Scientist: The target is a phage head closure protein from Bacteroides, possibly just one domain of it, and the binder is a nanobody.

Target sequence: MQAGQLKDIIEFEKRELITNEFNEQMIEYHKCLTTKAQVEYSSGSRAIENNEMVVNYSPTFNIRYYHNINETMRIKFNNQYYRIVSIQPFKQYQYKRIITELINE

Starting nanobody: QVQLQESGGGLVQAGGSLRLSCVASGRISSEDDMVWFRQAPGKERKFVAAITGGETYYAESVKGRFTISRDNAKNTVHLQMNSLKPEDTAVYYCHSDQLSDLSDYWGKGTQVTVSS

A model of the two together, with the target as the first chain:
């Protein structure tokens, strides 16, 4: 995989536990990395919701290997958020492949 | 439009040190990836070190011996190479992944030769 194949910009957000004024633990996400990625769609799932066809896509993001990311982070891309399912290192090609799911919020 | 120029290569005995520099012509942001790669004769180009947004990353084979740093005021990235081994012999390339225009740029390389 060559660097020229990284045609999209994605953002990683890390989770932070905070305590609000009611002494409750809450999760907040904060941007920690913006980087280029190759975005691949293997296939979308289709569902019928309220008699409409809804297509759910599960993109895979390929990024440079050297970024320090983990599965507790989420990805923001095209104003949508994606949960990281797995991170597969390809050290020979110096890339990581990140399998995700769309977060419906 | 970024041009990258490496310098600081040369011949050095094992155990010695060299400092590589990469000067960029044009705009470089602290969020752009600046990377050193190396290529030994007959081998694939391999990752050495990267600096992105103040975070540094190293190939396992160079951790503890090499240090990457950036001087944004001078548009320069350095690779301090200590405790050099013959296995470090390679052409070292500077590389920049630019976020602002989705382009990547390569320098022409500088030869590092480590003799025993």
């Amino acid at each position: 995989m060559q660097a020229g194949q990284l045609k999209d910009i994605i953002e990683f957000e890390k989770r932070e536990l905070i305590t609000n004024e009611f002494n409750e633990q809450m999760i907040e996400y904060h941007k920690c990395l913006t980087t280029k990625a190759q975005v691949e769609y293997s296939s979308g799932s289709r569902a019928i919701e309220n008699n409409e066809m809804v297509v759910n896509y599960s993109p895979t993001f390929n990024i440079r290997y050297y970024h320090n990311i983990n599965e507790t982070m989420r990805i923001k891309f095209n104003n949508q958020y994606y949960r990281i399912v797995s991170i597969q290192p390809f050290k020979q090609y110096q890339y990581k492949r990140i399998i995700t799911e769309l977060i419906n919020e | 439009q970024v041009q990258l120029q490496e310098s600081g290569g040369g011949l050095v005995q094992a155990g010695g040190s060299l400092r590589l520099s990469c000067v960029a012509s044009g705009r470089i942001s602290s969020e752009d990836d600046m990377v050193w790669f190396r290529q030994a004769p007959g081998k694939e180009r391999k990752f050495v070190a990267a600096i992105t947004g103040g975070e540094t990353y190293y190939a396992e084979s160079v951790k503890g011996r090499f240090t990457i740093s950036r001087d944004n005021a001078k548009n320069t990235v350095h690779l301090q190479m200590n405790s050099l081994k013959p296995e470090d012999t390679a052409v070292y390339y500077c590389h920049s992944d630019q976020l602002s225009d989705l382009s990547d740029y390569w320098g022409k390389g500088t030869q590092v030769t480590v003799s025993s």

Where does it sit?

Colleague: Numbering each chain sequentially, it covers target strands bearing I9, K36 and R64, and the loop bearing Y66, H67 and N68. All structures and binding effects here are computed rather than measured.

Scientist: Round one is D97E in the binder's CDR3, where D97 forms salt bridges with target K36 and R64. How does it compare with the start?

Colleague: Its predicted affinity matches closely, so it isn't kept. The longer acid preserves both bridges, and binder D33 gains a hydrogen bond to target H67.

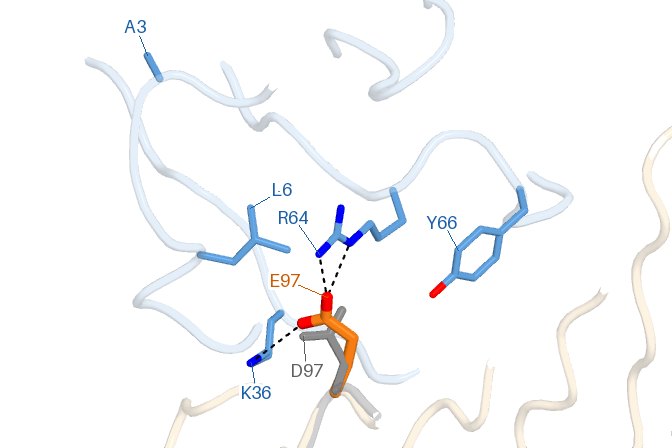
D97E near target K36, R64 and Y66, with the old side chain gray, the new one orange and target residues blue. Throughout, dashed lines are the polar contacts of just the one model drawn; a bond that most other predictions lack is treated as absent in the text.

Scientist: Next come H95D, L102P and D104Q in CDR3. H95 grazes target A3 and R64, L102 rests against I9 and K36, and D104 against A3. Enhancing or reducing?

Colleague: Expected to be reducing, with no reliable pose. Proline could distort the loop, but no single mutation can be blamed.

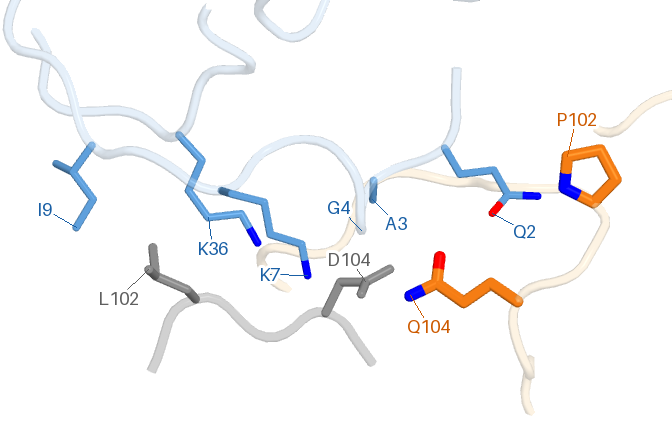
L102P and D104Q laid onto the earlier pose, near target A3, I9 and K36.

Scientist: T52 in the binder's CDR2 brushes target L33, Y66 and H67. Is the effect of T52I positive, negative or null?

Colleague: Negative, as predicted, and the placement becomes uncertain. The spot may prefer a small polar side chain.

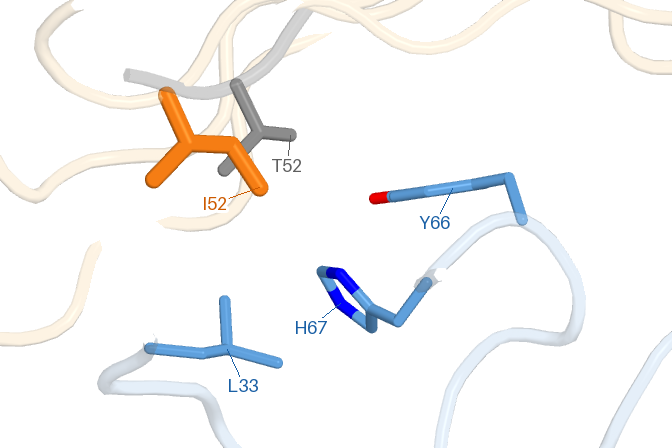
T52I beside target L33, Y66 and H67.

Scientist: Now D33Q, Y57L and D97E together. D33 in CDR1 hydrogen-bonds to target Y66, Y57 in CDR2 lies against Y66, H67 and N68, and D97 has its bridges. Does binding survive?

Colleague: It is predicted to weaken, without a dependable pose. D97E alone is harmless, so suspicion falls on the other two or the combination.

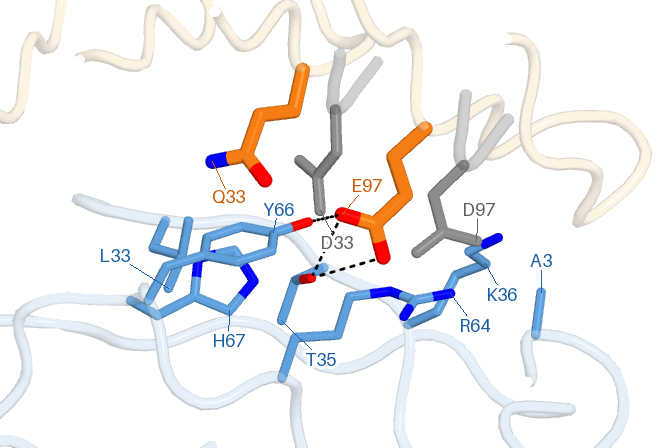
D97E and D33Q near target K36, R64, Y66 and H67.

Scientist: L99 in CDR3 leans on target T35 and K36. Does L99W improve or spoil binding?

Colleague: It tends to spoil it in the prediction. No clear pose emerges; perhaps tryptophan is too bulky against that strand.

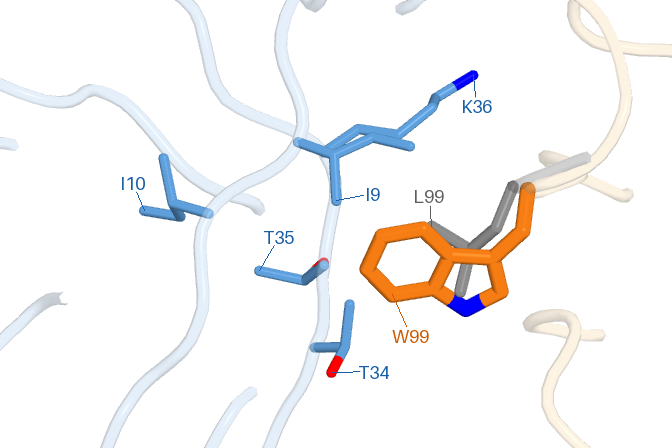
L99W laid onto the earlier pose, near target T34, T35 and K36.

Scientist: D97L replaces the acid bridging target K36 and R64. A stronger or weaker candidate?

Colleague: Weaker, by prediction, with no settled pose. Leucine cannot pair with those positive charges, which probably explains it.

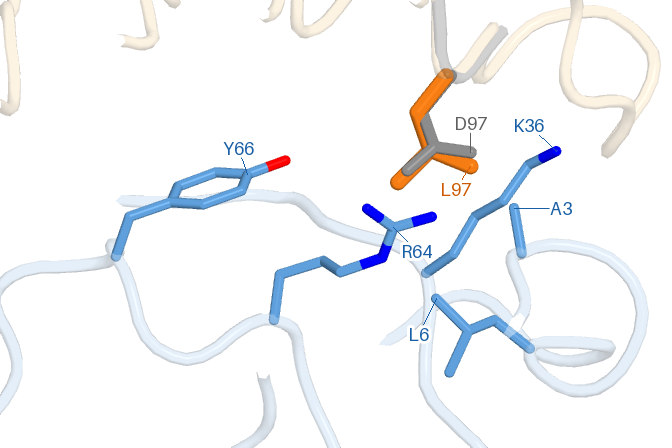
D97L near target K36 and R64.

Scientist: D33L replaces the aspartate that touches and hydrogen-bonds to target Y66. How does it compare?

Colleague: Its predicted affinity falls short, and its position is unresolved. A larger, greasy side chain may fit this polar spot poorly.

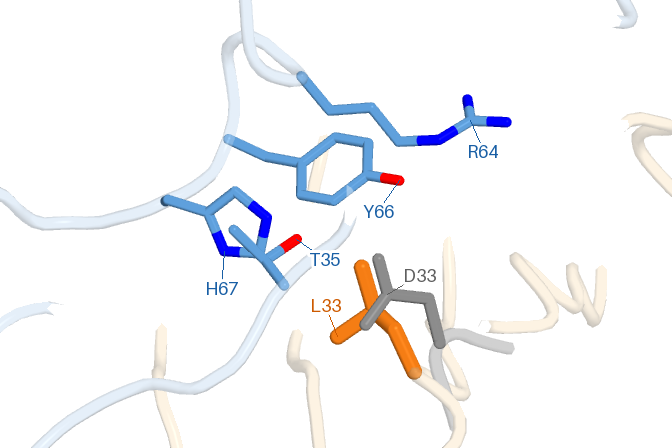
D33L near target R64, Y66 and H67.

Scientist: Y57N replaces the ring lying along target Y66, H67 and N68. Enhancing or reducing?

Colleague: Expected to be enhancing, making it the best design so far. N57 still touches N68 and hydrogen-bonds to Y66's backbone, which a short amide may reach more easily. CDR3 gives up some packing, but binder Q98 and D101 gain backbone hydrogen bonds to target K36.

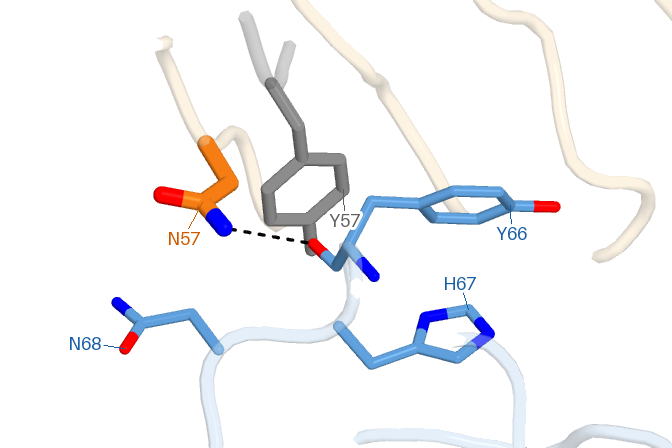
Y57N beside target Y66, H67 and N68.

Scientist: On that design, take D33S, T52S and N57Y. D33 now hydrogen-bonds to target Y66 and H67, T52 touches L33 and H67, and N57 holds Y66's backbone. What is the effect?

Colleague: Strongly negative in the prediction, with no trustworthy pose. Undoing Y57N plausibly contributes, though the serines' share is unknown.

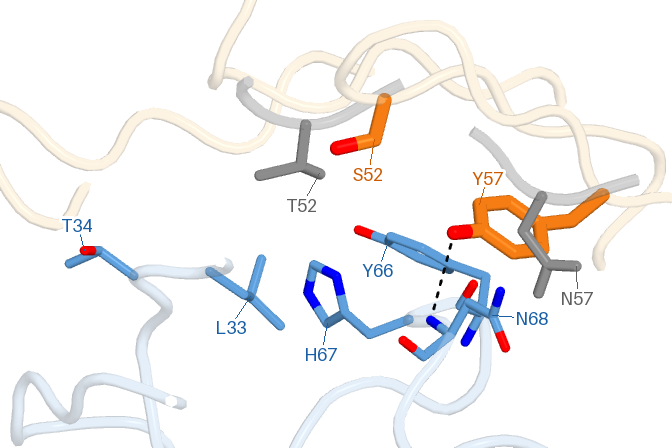
N57Y and T52S near target L33, Y66, H67 and N68.

Scientist: D97E returns, now alongside N57, with D97 still bridging target K36 and R64. Does binding survive?

Colleague: Yes, it is predicted to improve, and E97 is carried forward. It keeps both bridges and packs against both partners, while binder L102 regains target I9 and K36. Binder D101 and D104 lose links to K36 and R64, respectively. Extra reach apparently helps once N57 is present.

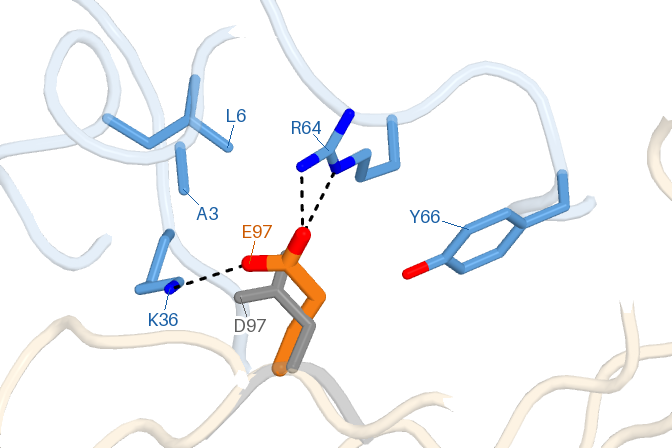
D97E near target K36, R64 and Y66.

Scientist: V35 in the binder's CDR1 sits against target Y66. Does V35K improve or spoil binding?

Colleague: It is predicted to spoil it badly, leaving no credible pose. Lysine probably puts a charge where the ring needs nonpolar contact.

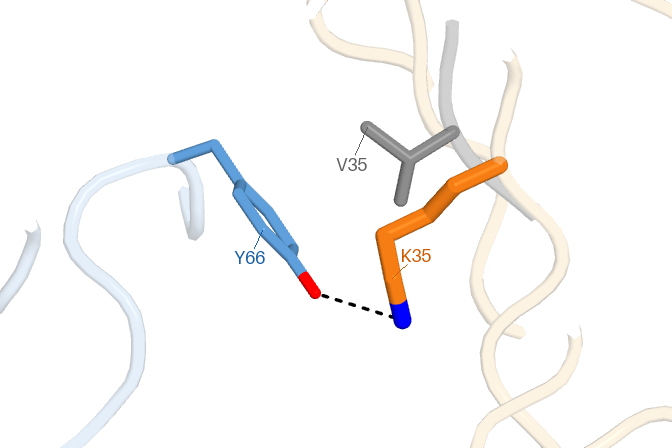
V35K beside target Y66.

Scientist: E97T replaces the glutamate paired with target K36 and R64. Stronger or weaker?

Colleague: Much weaker, the prediction says. Threonine touches K36 but forms neither bridge, and binder S103 loses its backbone bond to K36. As with leucine, the missing charge is the likely cause.

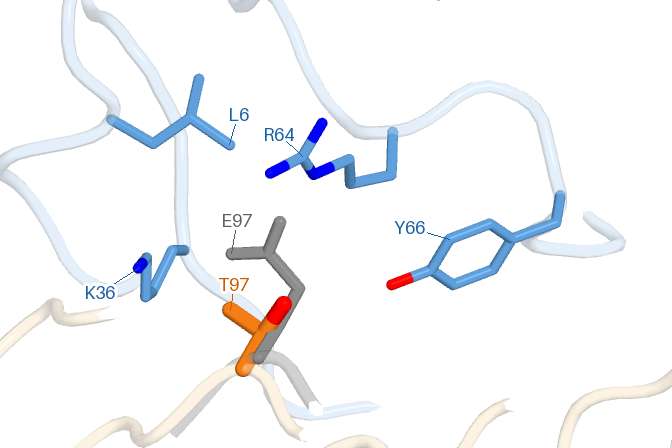
E97T near target K36 and R64.

Scientist: T52I comes up again, with T52 now resting on target H67. How does it compare with the best design so far?

Colleague: It falls far short in predicted affinity. I52 contacts Y66 instead, while binder D33 loses its bond to H67 and binder E31 its salt bridge to target K31. Despite some new contacts elsewhere, isoleucine seems to unsettle its polar neighbors.

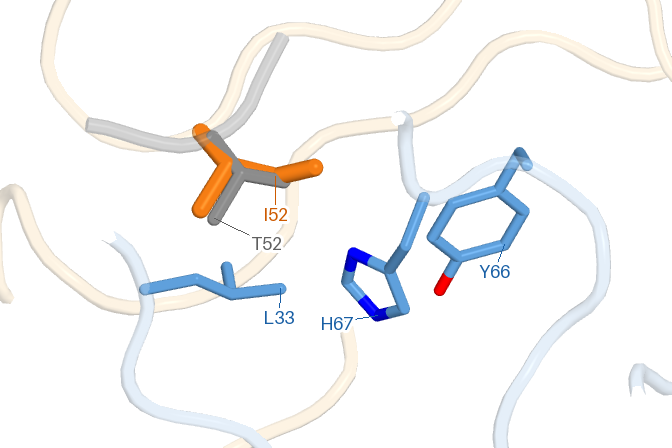
T52I beside target L33, Y66 and H67.

Scientist: E31I, in CDR1, replaces that partner of target K31. Enhancing or reducing?

Colleague: Expected to be reducing. I31 finds no lasting contact, and binder D33 lets go of target Y66 and H67, though binder F37 and T52 gain contacts there. The acid may help position CDR1.

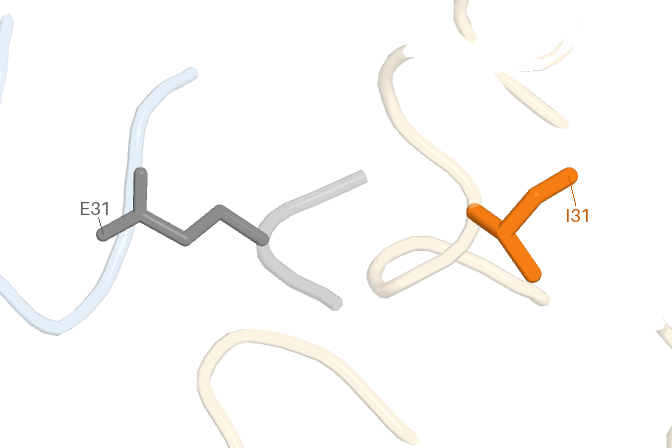
E31I, with the old binder laid onto the new pose and no target residue close enough to draw.

Scientist: A50 in CDR2 touches target Y66. Is A50V positive, negative or null?

Colleague: Positive in the prediction, so V50 stays. Valine probably fills the space beside Y66 better. Binder F37 joins in against that ring, F47 reaches target Y65, and E55 bridges to target K14, though L102 leaves I9.

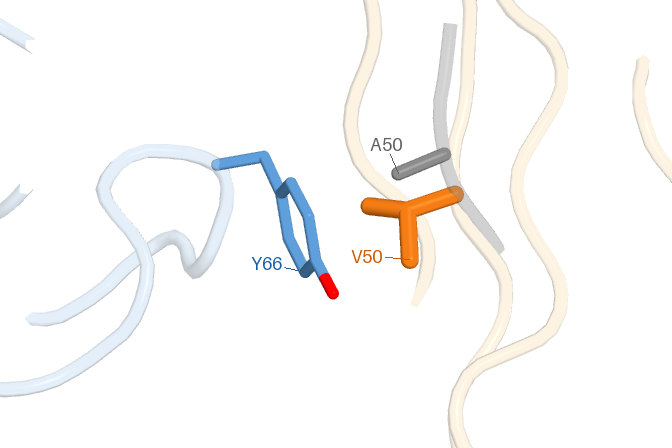
A50V beside target Y66.

Scientist: Now D33S alone, where D33 hydrogen-bonds to target Y66 and H67. Does binding survive?

Colleague: Yes, predicted binding is about unchanged, so the mutation isn't adopted. Serine only skims H67, but binder E97 hydrogen-bonds to Y66 while giving up its K36 bridge. That may compensate, and a small polar residue seems tolerable where leucine is not.

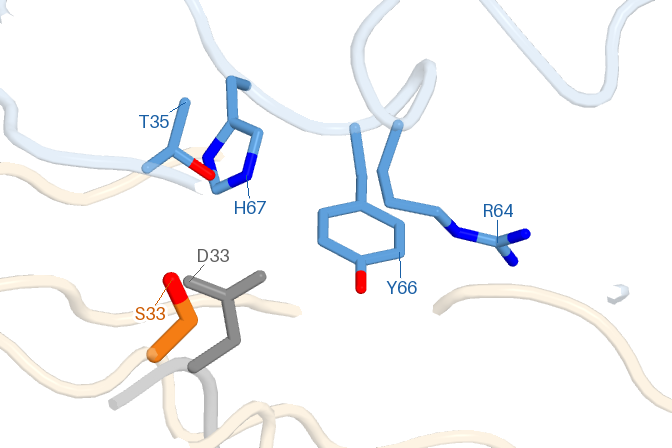
D33S near target R64, Y66 and H67.

Scientist: Next, D33S comes with H95Y and Q98V. D33 has those same bonds, H95 has no stable contact, and Q98 makes a backbone hydrogen bond to target K36. Do they improve or spoil binding?

Colleague: They are predicted to improve it, and all are kept. Y95 settles against target Y66, V98 just grazes K36, and S33 skims H67. Binder E97 trades its K36 bridge for hydrogen bonds to Y66 and H67. Since D33S alone is neutral, the added ring is a plausible contributor, but neither H95Y nor Q98V is isolated.

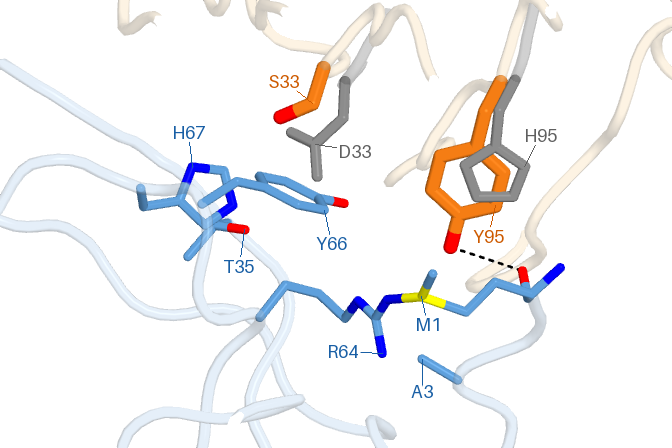
D33S and H95Y near target R64, Y66 and H67.

Scientist: Which design is best overall?

Colleague: That one, carrying D33S, A50V, Y57N, H95Y, D97E and Q98V. Its predicted binding is far better than the start's, with moderate confidence in the interface.

Final nanobody: QVQLQESGGGLVQAGGSLRLSCVASGRISSEDSMVWFRQAPGKERKFVAVITGGETNYAESVKGRFTISRDNAKNTVHLQMNSLKPEDTAVYYCYSEVLSDLSDYWGKGTQVTVSS

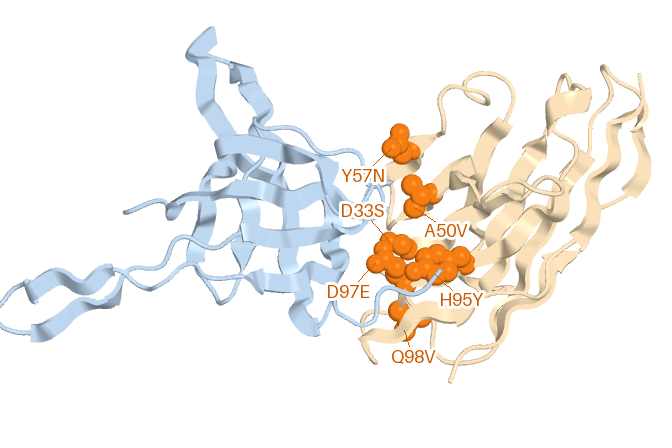
The final complex, with the target pale blue, the binder pale orange and side chains that differ from the start as orange spheres.

Scientist: So what does this target want from a binder?

Colleague: The predictions favor surrounding target Y66 with nonpolar and aromatic side chains, here binder V35, F37, F47, V50 and Y95, with a short amide at 57 bonding to its backbone. They favor an acid at 97, ultimately glutamate, within reach of target K36, Y66 and H67. Binder L99 and L102 cover the strands, S103 and D104 hold K36, and at the edge E31 bonds to target T34 and E55 pairs with K14. They disfavor lysine at binder position 35, tryptophan at 99, greasy replacements at 31, 33 or 52, and losing the charge at 97.